The target was the HNH nuclease domain-containing protein from Macrococcus caseolyticus, whose sequence here may be one domain of the whole.

Target sequence: MARRKKYSEELIEYVREISEGSLRDEILEKTNSKFGLKLTKERLDYLMTQNRIKTGIKTSEQRKRPIGSERETGSRKIMIKIAEPSVWEYKHIVEWRKHYGEIPKGYVVSARNRDLRDTRIENLMLLTKQQVGYLSRKTLKDIDYINDDVIKLINFMIEIKKASEKLKDK

Starting binder, a minibinder of 71 residues: DFFEKIEEIAEQIIEAVKQGFVPPEETEEKMKEAIKLYVKLEKTDDEEVKEELQEVIDDLQDFVKDAEKKR

Backbone model:
């Protein structure tokens, strides 16, 4: 269809116009804002590569971002820059510490809706690595929201297994 | 209601294991099934899900009854 393109020429030309001398995060924000889009960094990188658009900025200079800058990792987590020259931390960890302080030994900050990019404090919880194992790719992966009742039931499963292992050691 | 049933049965199984009862091999899978069905029931309130969950609860209750016979 001549009227519809996945990435219009107008979009491509805008990105080309603003790219020289700009950071990729800046290009992404401006492009999404101008066109009402939700492009990911990966899609922007693809668009730029396919259309031979370059910033003229070295990769190391692209990483010189102000404190508070955010980026999504390949593991679908948000990192936030907390200090110079390049000190980055997971945003869900930063949010947890801000509200509750230090993470107890043996625990990890996890997402109730299984999406660690959603760093609202009500979506964050502490789980042990054993609890994560039960909820992840091995046991209960179909559950899409993890409330306190689910966690309590998983704790019973863990206790049954622990008691059974002690029985075998006798 | 169903949460409390699962919780009570789980506590009974834990106590039985501490007293020397070896739980059936399928205990972990039945507990996982109960959790999945409980979560599904909270979302859907589906009568087939209720029946399926009750069957899993009954199976877990049988594990407790077996442990009580061996005390």
């Amino acid at each position: 269809m001549a009227r519809r393109k996945k990435y219009s020429e107008e979009l491509i030309e805008y990105v080309r116009e603003i790219s020289e001398g700009s950071l990729r995060d800046e290009i992404l924000e401006k492009t999404n804002s101008k066109f009402g889009l939700k492009l990911t960094k990966e899609r922007l990188d693809y668009l730029m590569t396919q259309n031979r658009i370059k910033t003229g900025i070295k990769t190391s200079e692209q990483r010189k971002r102000p404190i508070g800058s955010e980026r999504e990792t390949g593991s679908r987590k948000i990192m936030i820059k907390i200090a110079e020259p390049s000190v980055w931390e997971y945003k869900h960890i930063v949010e947890w510490r801000k509200h509750y302080g230090e993470i107890p030994k043996g625990y990890v900050v996890s997402a109730r809706n299984r999406d660690l990019r959603d760093t609202r404090i009500e979506n964050l919880m502490l789980l042990t690595k054993q609890q994560v194992g039960y909820l992840s790719r091995k046991t209960l992966k179909d559950i899409d929201y993890i409330n306190d009742d689910v966690i309590k039931l998983i704790n019973f499963m863990i206790e049954i297994k622990k008691a059974s292992e002690k029985l075998k050691d006798k | 209601d169903f949460f409390e049933k699962i919780e009570e049965i789980a506590e009974q199984i834990i106590e039985a294991v501490k007293q020397g009862f070896v739980p059936p091999e399928e205990t972990e899978e039945k507990m996982k099934e109960a959790i999945k069905l409980y979560v599904k029931l909270e979302k859907t309130d589906d009568e087939e899900v209720k029946e399926e969950l009750q069957e899993v609860i009954d199976d877990l209750q049988d594990f407790v009854k077996d442990a009580e016979k061996k005390r």

The complexes in these notes and the verdicts on binding all came out of a computer; nobody measured them at the bench.

We began with the mutant Ile14Tyr, likely a tighter binder than the starting design by prediction, so it became the running best. Position 14 lies in the binder's first helix. The original isoleucine sat against Phe156, Glu159 and Ile160 of the target; the tyrosine kept Glu159 and Ile160 but gave up Phe156. Elsewhere, the binder's Glu28 picked up a hydrogen bond to the target's Tyr134, and its Ile35 reached Val150. A plausible reading is that an aromatic ring with a polar end suited a patch that was partly greasy and partly charged.

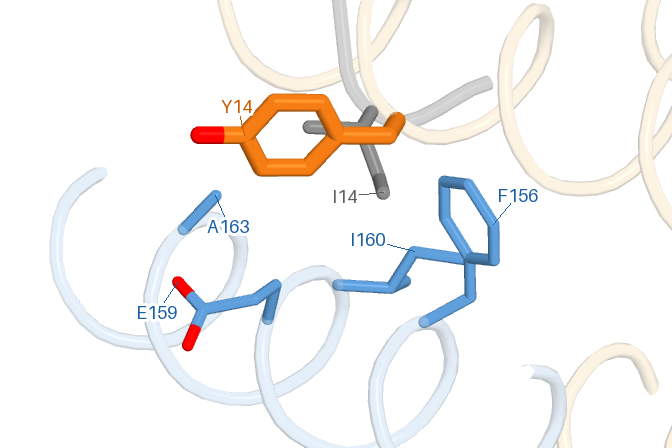
Close-up of Ile14Tyr, with the old side chain in gray, the new one in orange and the target's Phe156, Glu159, Ile160 and Ala163 in blue. The close-ups each come from a single predicted structure, whose polar contacts are dashed; some don't hold up in repeat predictions, and the text doesn't count them.

With Ile35Leu made in the second helix, the binder was predicted to bind the target worse, and the running best stayed as it was. The isoleucine had been nestled among the target's Leu140, Val150, Leu153 and Met157. The leucine kept Val150 and Leu153, added Ile143, and lost Leu140 and Met157. The two side chains are equally large and equally greasy, so the difference probably lay in shape: isoleucine branches closer to the backbone than leucine does.

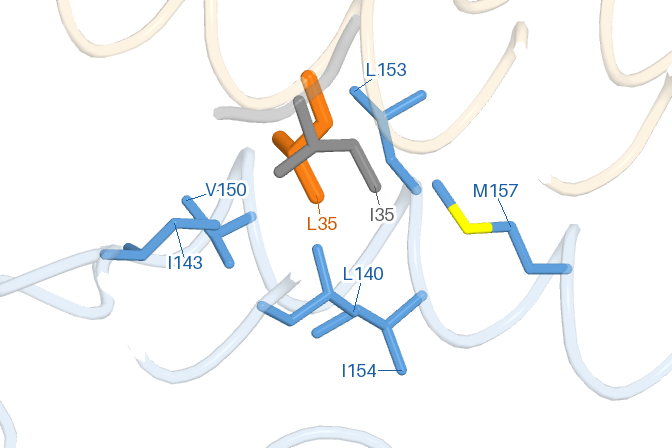
Close-up of Ile35Leu with the target's Leu140, Ile143, Val150, Leu153, Ile154 and Met157.

Let's talk about Glu28Tyr, also in the second helix. It was not expected to change binding noticeably, and the running best was kept. The glutamate had held a hydrogen bond to the target's Tyr134. The tyrosine dropped that partner and lay instead against Met157, Ile160 and Lys161. One polar contact was exchanged for a broader, mostly greasy one, and the two may roughly have cancelled.

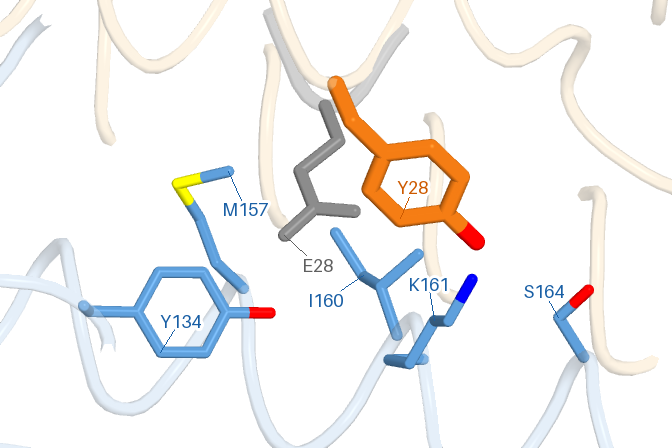
Close-up of Glu28Tyr with the target's Tyr134, Met157, Ile160, Lys161 and Ser164.

For the mutant Val17Leu, the predicted change in binding was a large decrease, so the replacement was not carried forward. Position 17 is in the first helix, where the valine touched the target's Ala163, Ser164 and Leu167. The leucine held on to Ala163 and Ser164, traded Leu167 for Ile160, and the binder's Glu7 even gained a salt bridge to the target's Lys152. Contacts alone do not account for so large a drop; perhaps the longer side chain was simply too big for the space.

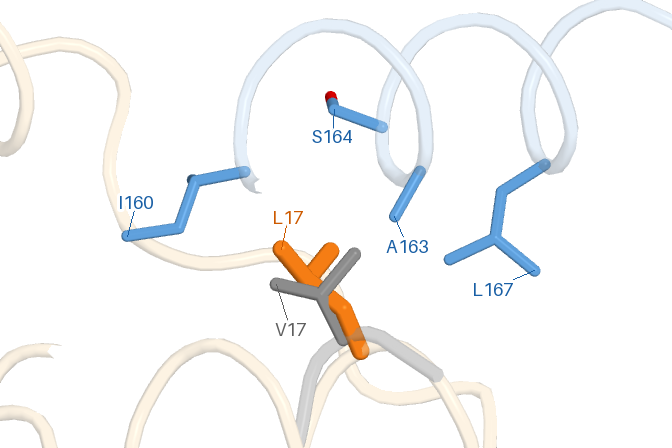
Close-up of Val17Leu with the target's Ile160, Ala163, Ser164 and Leu167.

The mutant Glu28Ala was likely a looser binder than the running best, according to the model, and the glutamate stayed. This was the same position as in Glu28Tyr, but with a very different substitute. Alanine lost the hydrogen bond to the target's Tyr134 and offered only a glancing touch on Met157. Tyrosine had lost the same bond but brought new contacts of its own; alanine is probably too small to do that.

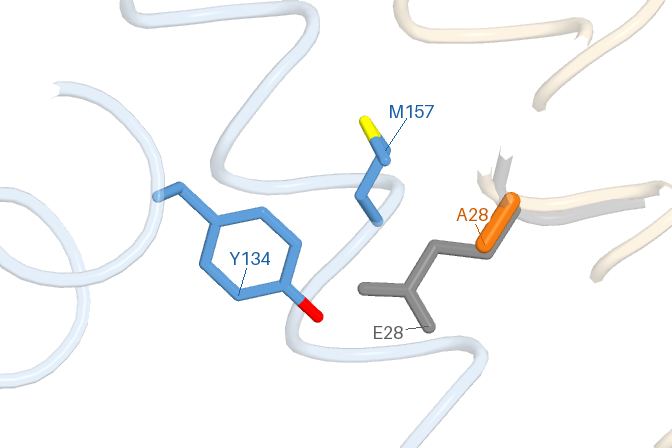
Close-up of Glu28Ala with the target's Tyr134 and Met157.

When Ile13Tyr was made in the first helix, the binder was predicted to bind the target worse, and the running best did not change. Both the old isoleucine and the new tyrosine rested on the target's Ile160. Around them, the binder's Phe3 lost Lys152 and its Ile35 lost Met157, while Glu7 swapped a contact with Phe156 for a salt bridge to Lys152. The bulkier ring gained no new partner of its own, and its size may have been a burden.

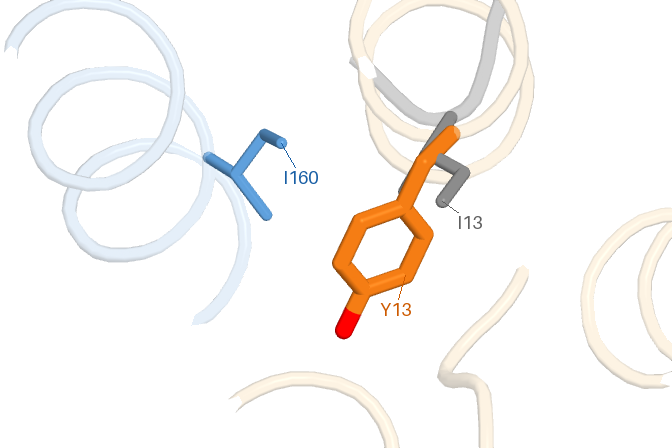
Close-up of Ile13Tyr with the target's Ile160.

Let's talk about Val17Met, a return to position 17. It was expected to hurt binding badly, and the valine was retained. What makes this one instructive is that the methionine kept every contact the valine had made, with the target's Ala163, Ser164 and Leu167, and added Ile160. More contacts did not mean a better prediction. As with leucine, the likeliest culprit was the extra length of the side chain.

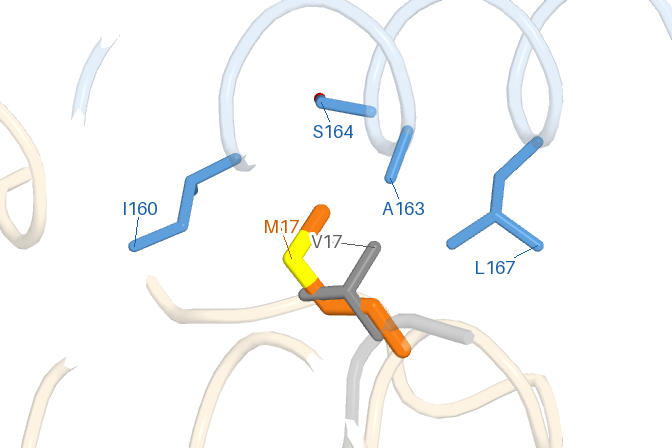
Close-up of Val17Met with the target's Ile160, Ala163, Ser164 and Leu167.

For the mutant Ile35Trp, the predicted change in binding was a large decrease, and the isoleucine remained in the running best. It had been in contact with the target's Leu140, Val150, Leu153 and Met157. The tryptophan could not be placed with any confidence, so we cannot say what it touched. Its much greater bulk was probably more than this spot could take.

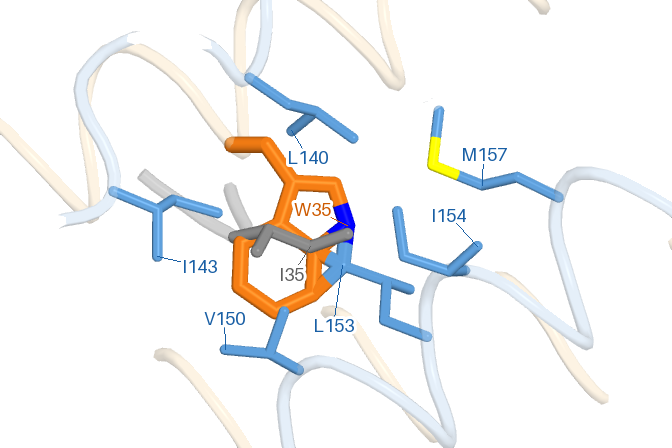
Close-up of Ile35Trp with the target's Leu140, Ile143, Val150, Leu153, Ile154 and Met157.

The mutant Ile6Trp was likely a far looser binder than the running best, again by prediction, and it was set aside. Position 6 is near the start of the first helix. Isoleucine and tryptophan alike rested on the target's Leu153, so the contacts do not explain the result. Tryptophan's size is a reasonable suspect, but no more than that.

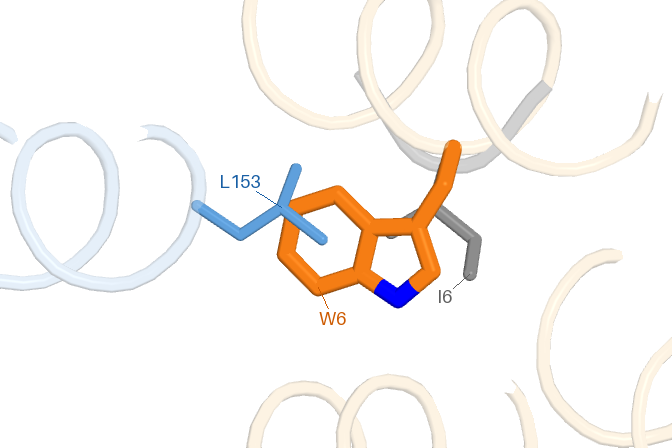
Close-up of Ile6Trp with the target's Leu153.

With Pro23Asn/Ile35Met made together, the binder was predicted to bind the target much worse, and neither replacement was kept. Pro23, in the loop between the helices, had only grazed the target's Ser164, whereas Ile35 was surrounded by greasy target residues. Neither new side chain settled into a trustworthy position. Methionine is greasy but long and flexible, which may have suited the site poorly; still, the pair was not separated, so the blame cannot be assigned.

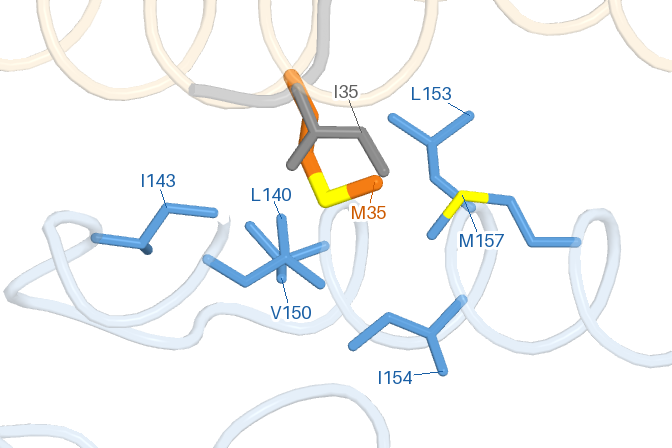
Close-up of Ile35Met with the target's Leu140, Ile143, Val150, Leu153, Ile154 and Met157.

Let's talk about Val17Met/Met31Leu. The pair was expected to hurt binding severely, and the running best stood. Met17 again covered the target's Ile160, Ala163, Ser164 and Leu167. In the second helix, the binder's Met31 had touched Met157 and Ile160, and the leucine kept only Met157. Since Val17Met had done comparable damage alone, it probably accounted for much of the loss here, but the share due to Met31Leu remains unknown.

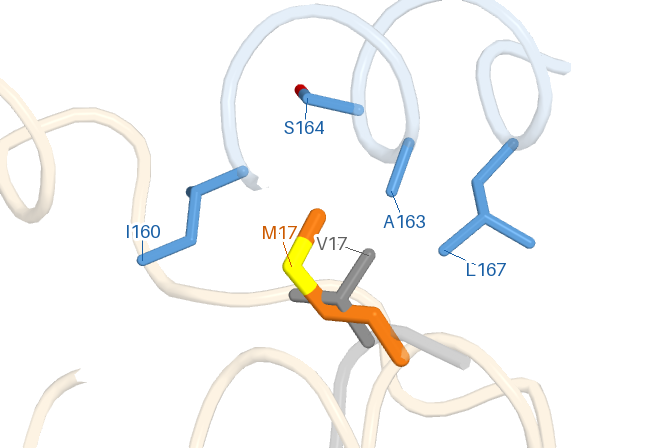
Close-up of Val17Met with the target's Ile160, Ala163, Ser164 and Leu167.

For the mutant Ile13Thr, the predicted change in binding was an increase, and it became the new running best, now carrying Tyr14 and Thr13. The threonine still touched the target's Ile160, just as isoleucine and tyrosine had. Nearby, the binder's Lys43 gained a contact with Asp144, while Phe3 lost Lys152. Taken with the tyrosine result, this hints that a small side chain with some polarity suited position 13, though the contacts hardly explain the gain.

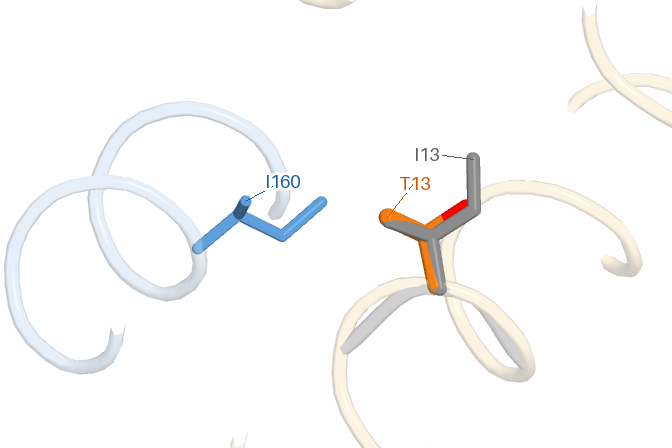
Close-up of Ile13Thr with the target's Ile160.

The mutant Val17Lys/Ile35Arg was likely a far looser binder than the running best, as modelled, and both original residues stayed. Val17 and Ile35 each sat against largely greasy target surface, one at Ala163, Ser164 and Leu167, the other at Leu140, Val150, Leu153 and Met157. Neither charged substitute found a dependable position. Burying charge among greasy neighbors is usually costly, which may be the reason, but the two replacements were not tested apart.

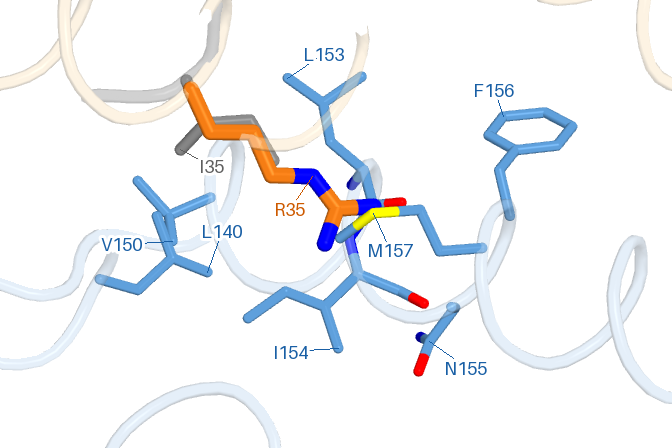
Close-up of Ile35Arg, laid onto the earlier design's pose, with the target's Leu140, Val150, Leu153, Ile154, Asn155, Phe156 and Met157.

With Tyr14Glu/Glu29Ile made, the binder was predicted to bind the target much worse, and the running best was unchanged. The tyrosine had rested on the target's Glu159 and Ile160; the glutamate brought a second negative charge close to Glu159. In the second helix, Glu29 had a hydrogen bond to the target's Thr139, and the isoleucine found no steady contact in its place. Repulsion between like charges and a lost polar bond could each have contributed, in proportions we cannot tell.

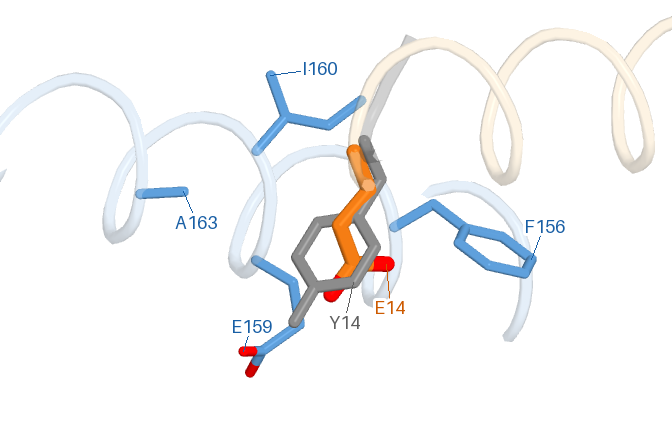
Close-up of Tyr14Glu with the target's Phe156, Glu159, Ile160 and Ala163.

Let's talk about Ala10Val/Ile35Leu. The pair was expected to hurt binding, and it was not adopted. Val10, in the first helix, touched the target's Phe156 just as the alanine had. Leu35 this time kept all four of the isoleucine's partners and added Ile143, so lost contacts at position 35 cannot be the explanation. Leucine had also done worse there alone, which again points to shape, but the valine's part is unresolved.

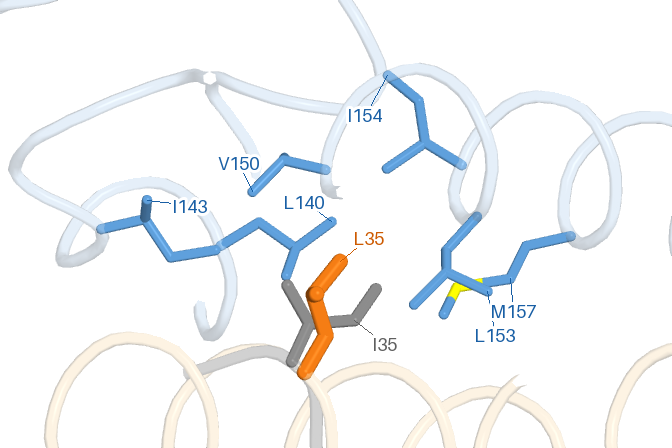
Close-up of Ile35Leu with the target's Leu140, Ile143, Val150, Leu153, Ile154 and Met157.

For the mutant Ala10Phe/Glu42Arg, the predicted change in binding was an increase, and both replacements entered the running best. The small alanine had touched only the target's Phe156; the phenylalanine reached Leu153 as well. In the second helix, Glu42 had placed its negative charge near the target's Asp149, and the arginine removed that clash while just grazing Asn147. More greasy contact and less repulsion are both sensible reasons, but the two replacements came together and cannot be ranked.

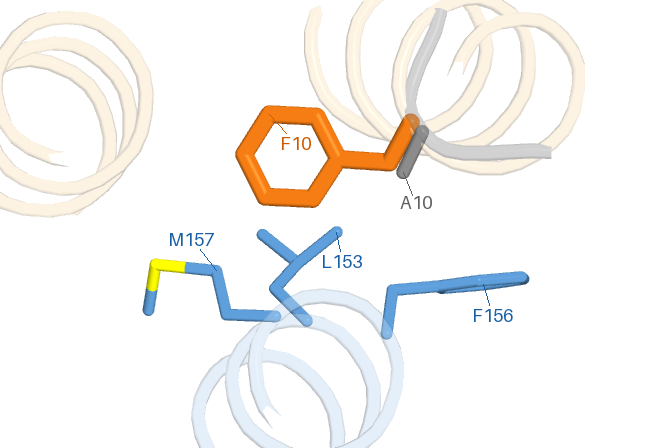
Close-up of Ala10Phe with the target's Leu153, Phe156 and Met157.

The mutant Glu33Leu was likely on par with the running best, by prediction, and was not carried forward. Position 33 is in the second helix, and glutamate and leucine alike made only marginal contact with the target's Thr139. The binder's Lys36 gained Ile143, with no visible benefit. A side chain this far from the action probably has little say in binding.

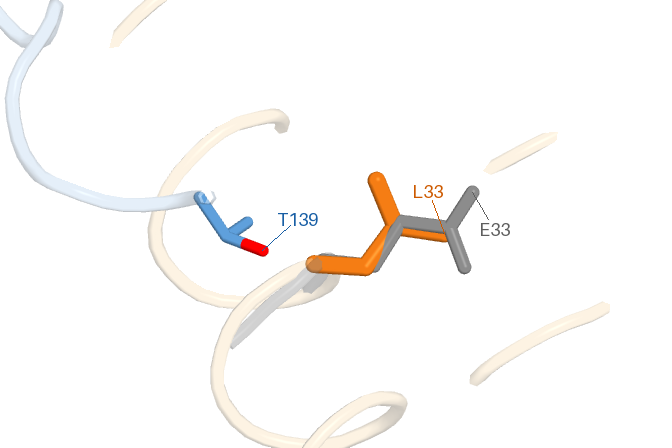
Close-up of Glu33Leu with the target's Thr139.

The overall best was therefore the design carrying Ala10Phe, Ile13Thr, Ile14Tyr and Glu42Arg, predicted to bind far better than the starting design.

Final binder: DFFEKIEEIFEQTYEAVKQGFVPPEETEEKMKEAIKLYVKLRKTDDEEVKEELQEVIDDLQDFVKDAEKKR

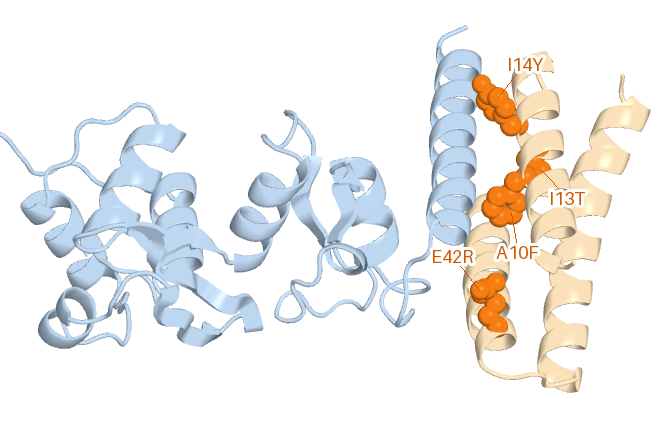
The whole final complex, with the target in pale blue, the binder in pale orange and the side chains that differ from the start as orange spheres.

What does this target want from a binder? The predictions favored two helices laying greasy side chains on the target's Leu153, Phe156, Met157 and Ile160, with polar and charged partners around them. Binder position 35 was the most demanding: isoleucine outdid leucine, and tryptophan, methionine and arginine did worse still, the last two only in pairs. Position 17 favored valine; leucine and methionine were each too much, and lysine failed in company. At position 6, isoleucine was preferred to tryptophan.

Other positions rewarded change. Position 14 favored tyrosine over isoleucine, and glutamate is best avoided near the target's Glu159, though that evidence came from a pair. Position 13 favored threonine over isoleucine or tyrosine. Position 10 seemed to welcome phenylalanine, and position 42 to gain from losing its negative charge near Asp149, but those two were only seen together. Position 28 needed a side chain able to reach the target: glutamate or tyrosine, not alanine. Position 33 mattered little.

Some contacts in the final model were never put to the test, among them Tyr38 with the target's Asp149 and the salt bridges from Lys43 to Asp144 and from Glu7 to Lys152. Their charges and polarity match, so keeping them is sensible. The broadest lesson is about counting: at position 17, methionine touched more of the target than valine did and was still predicted to be far worse. Fit appeared to matter more than the number of neighbors.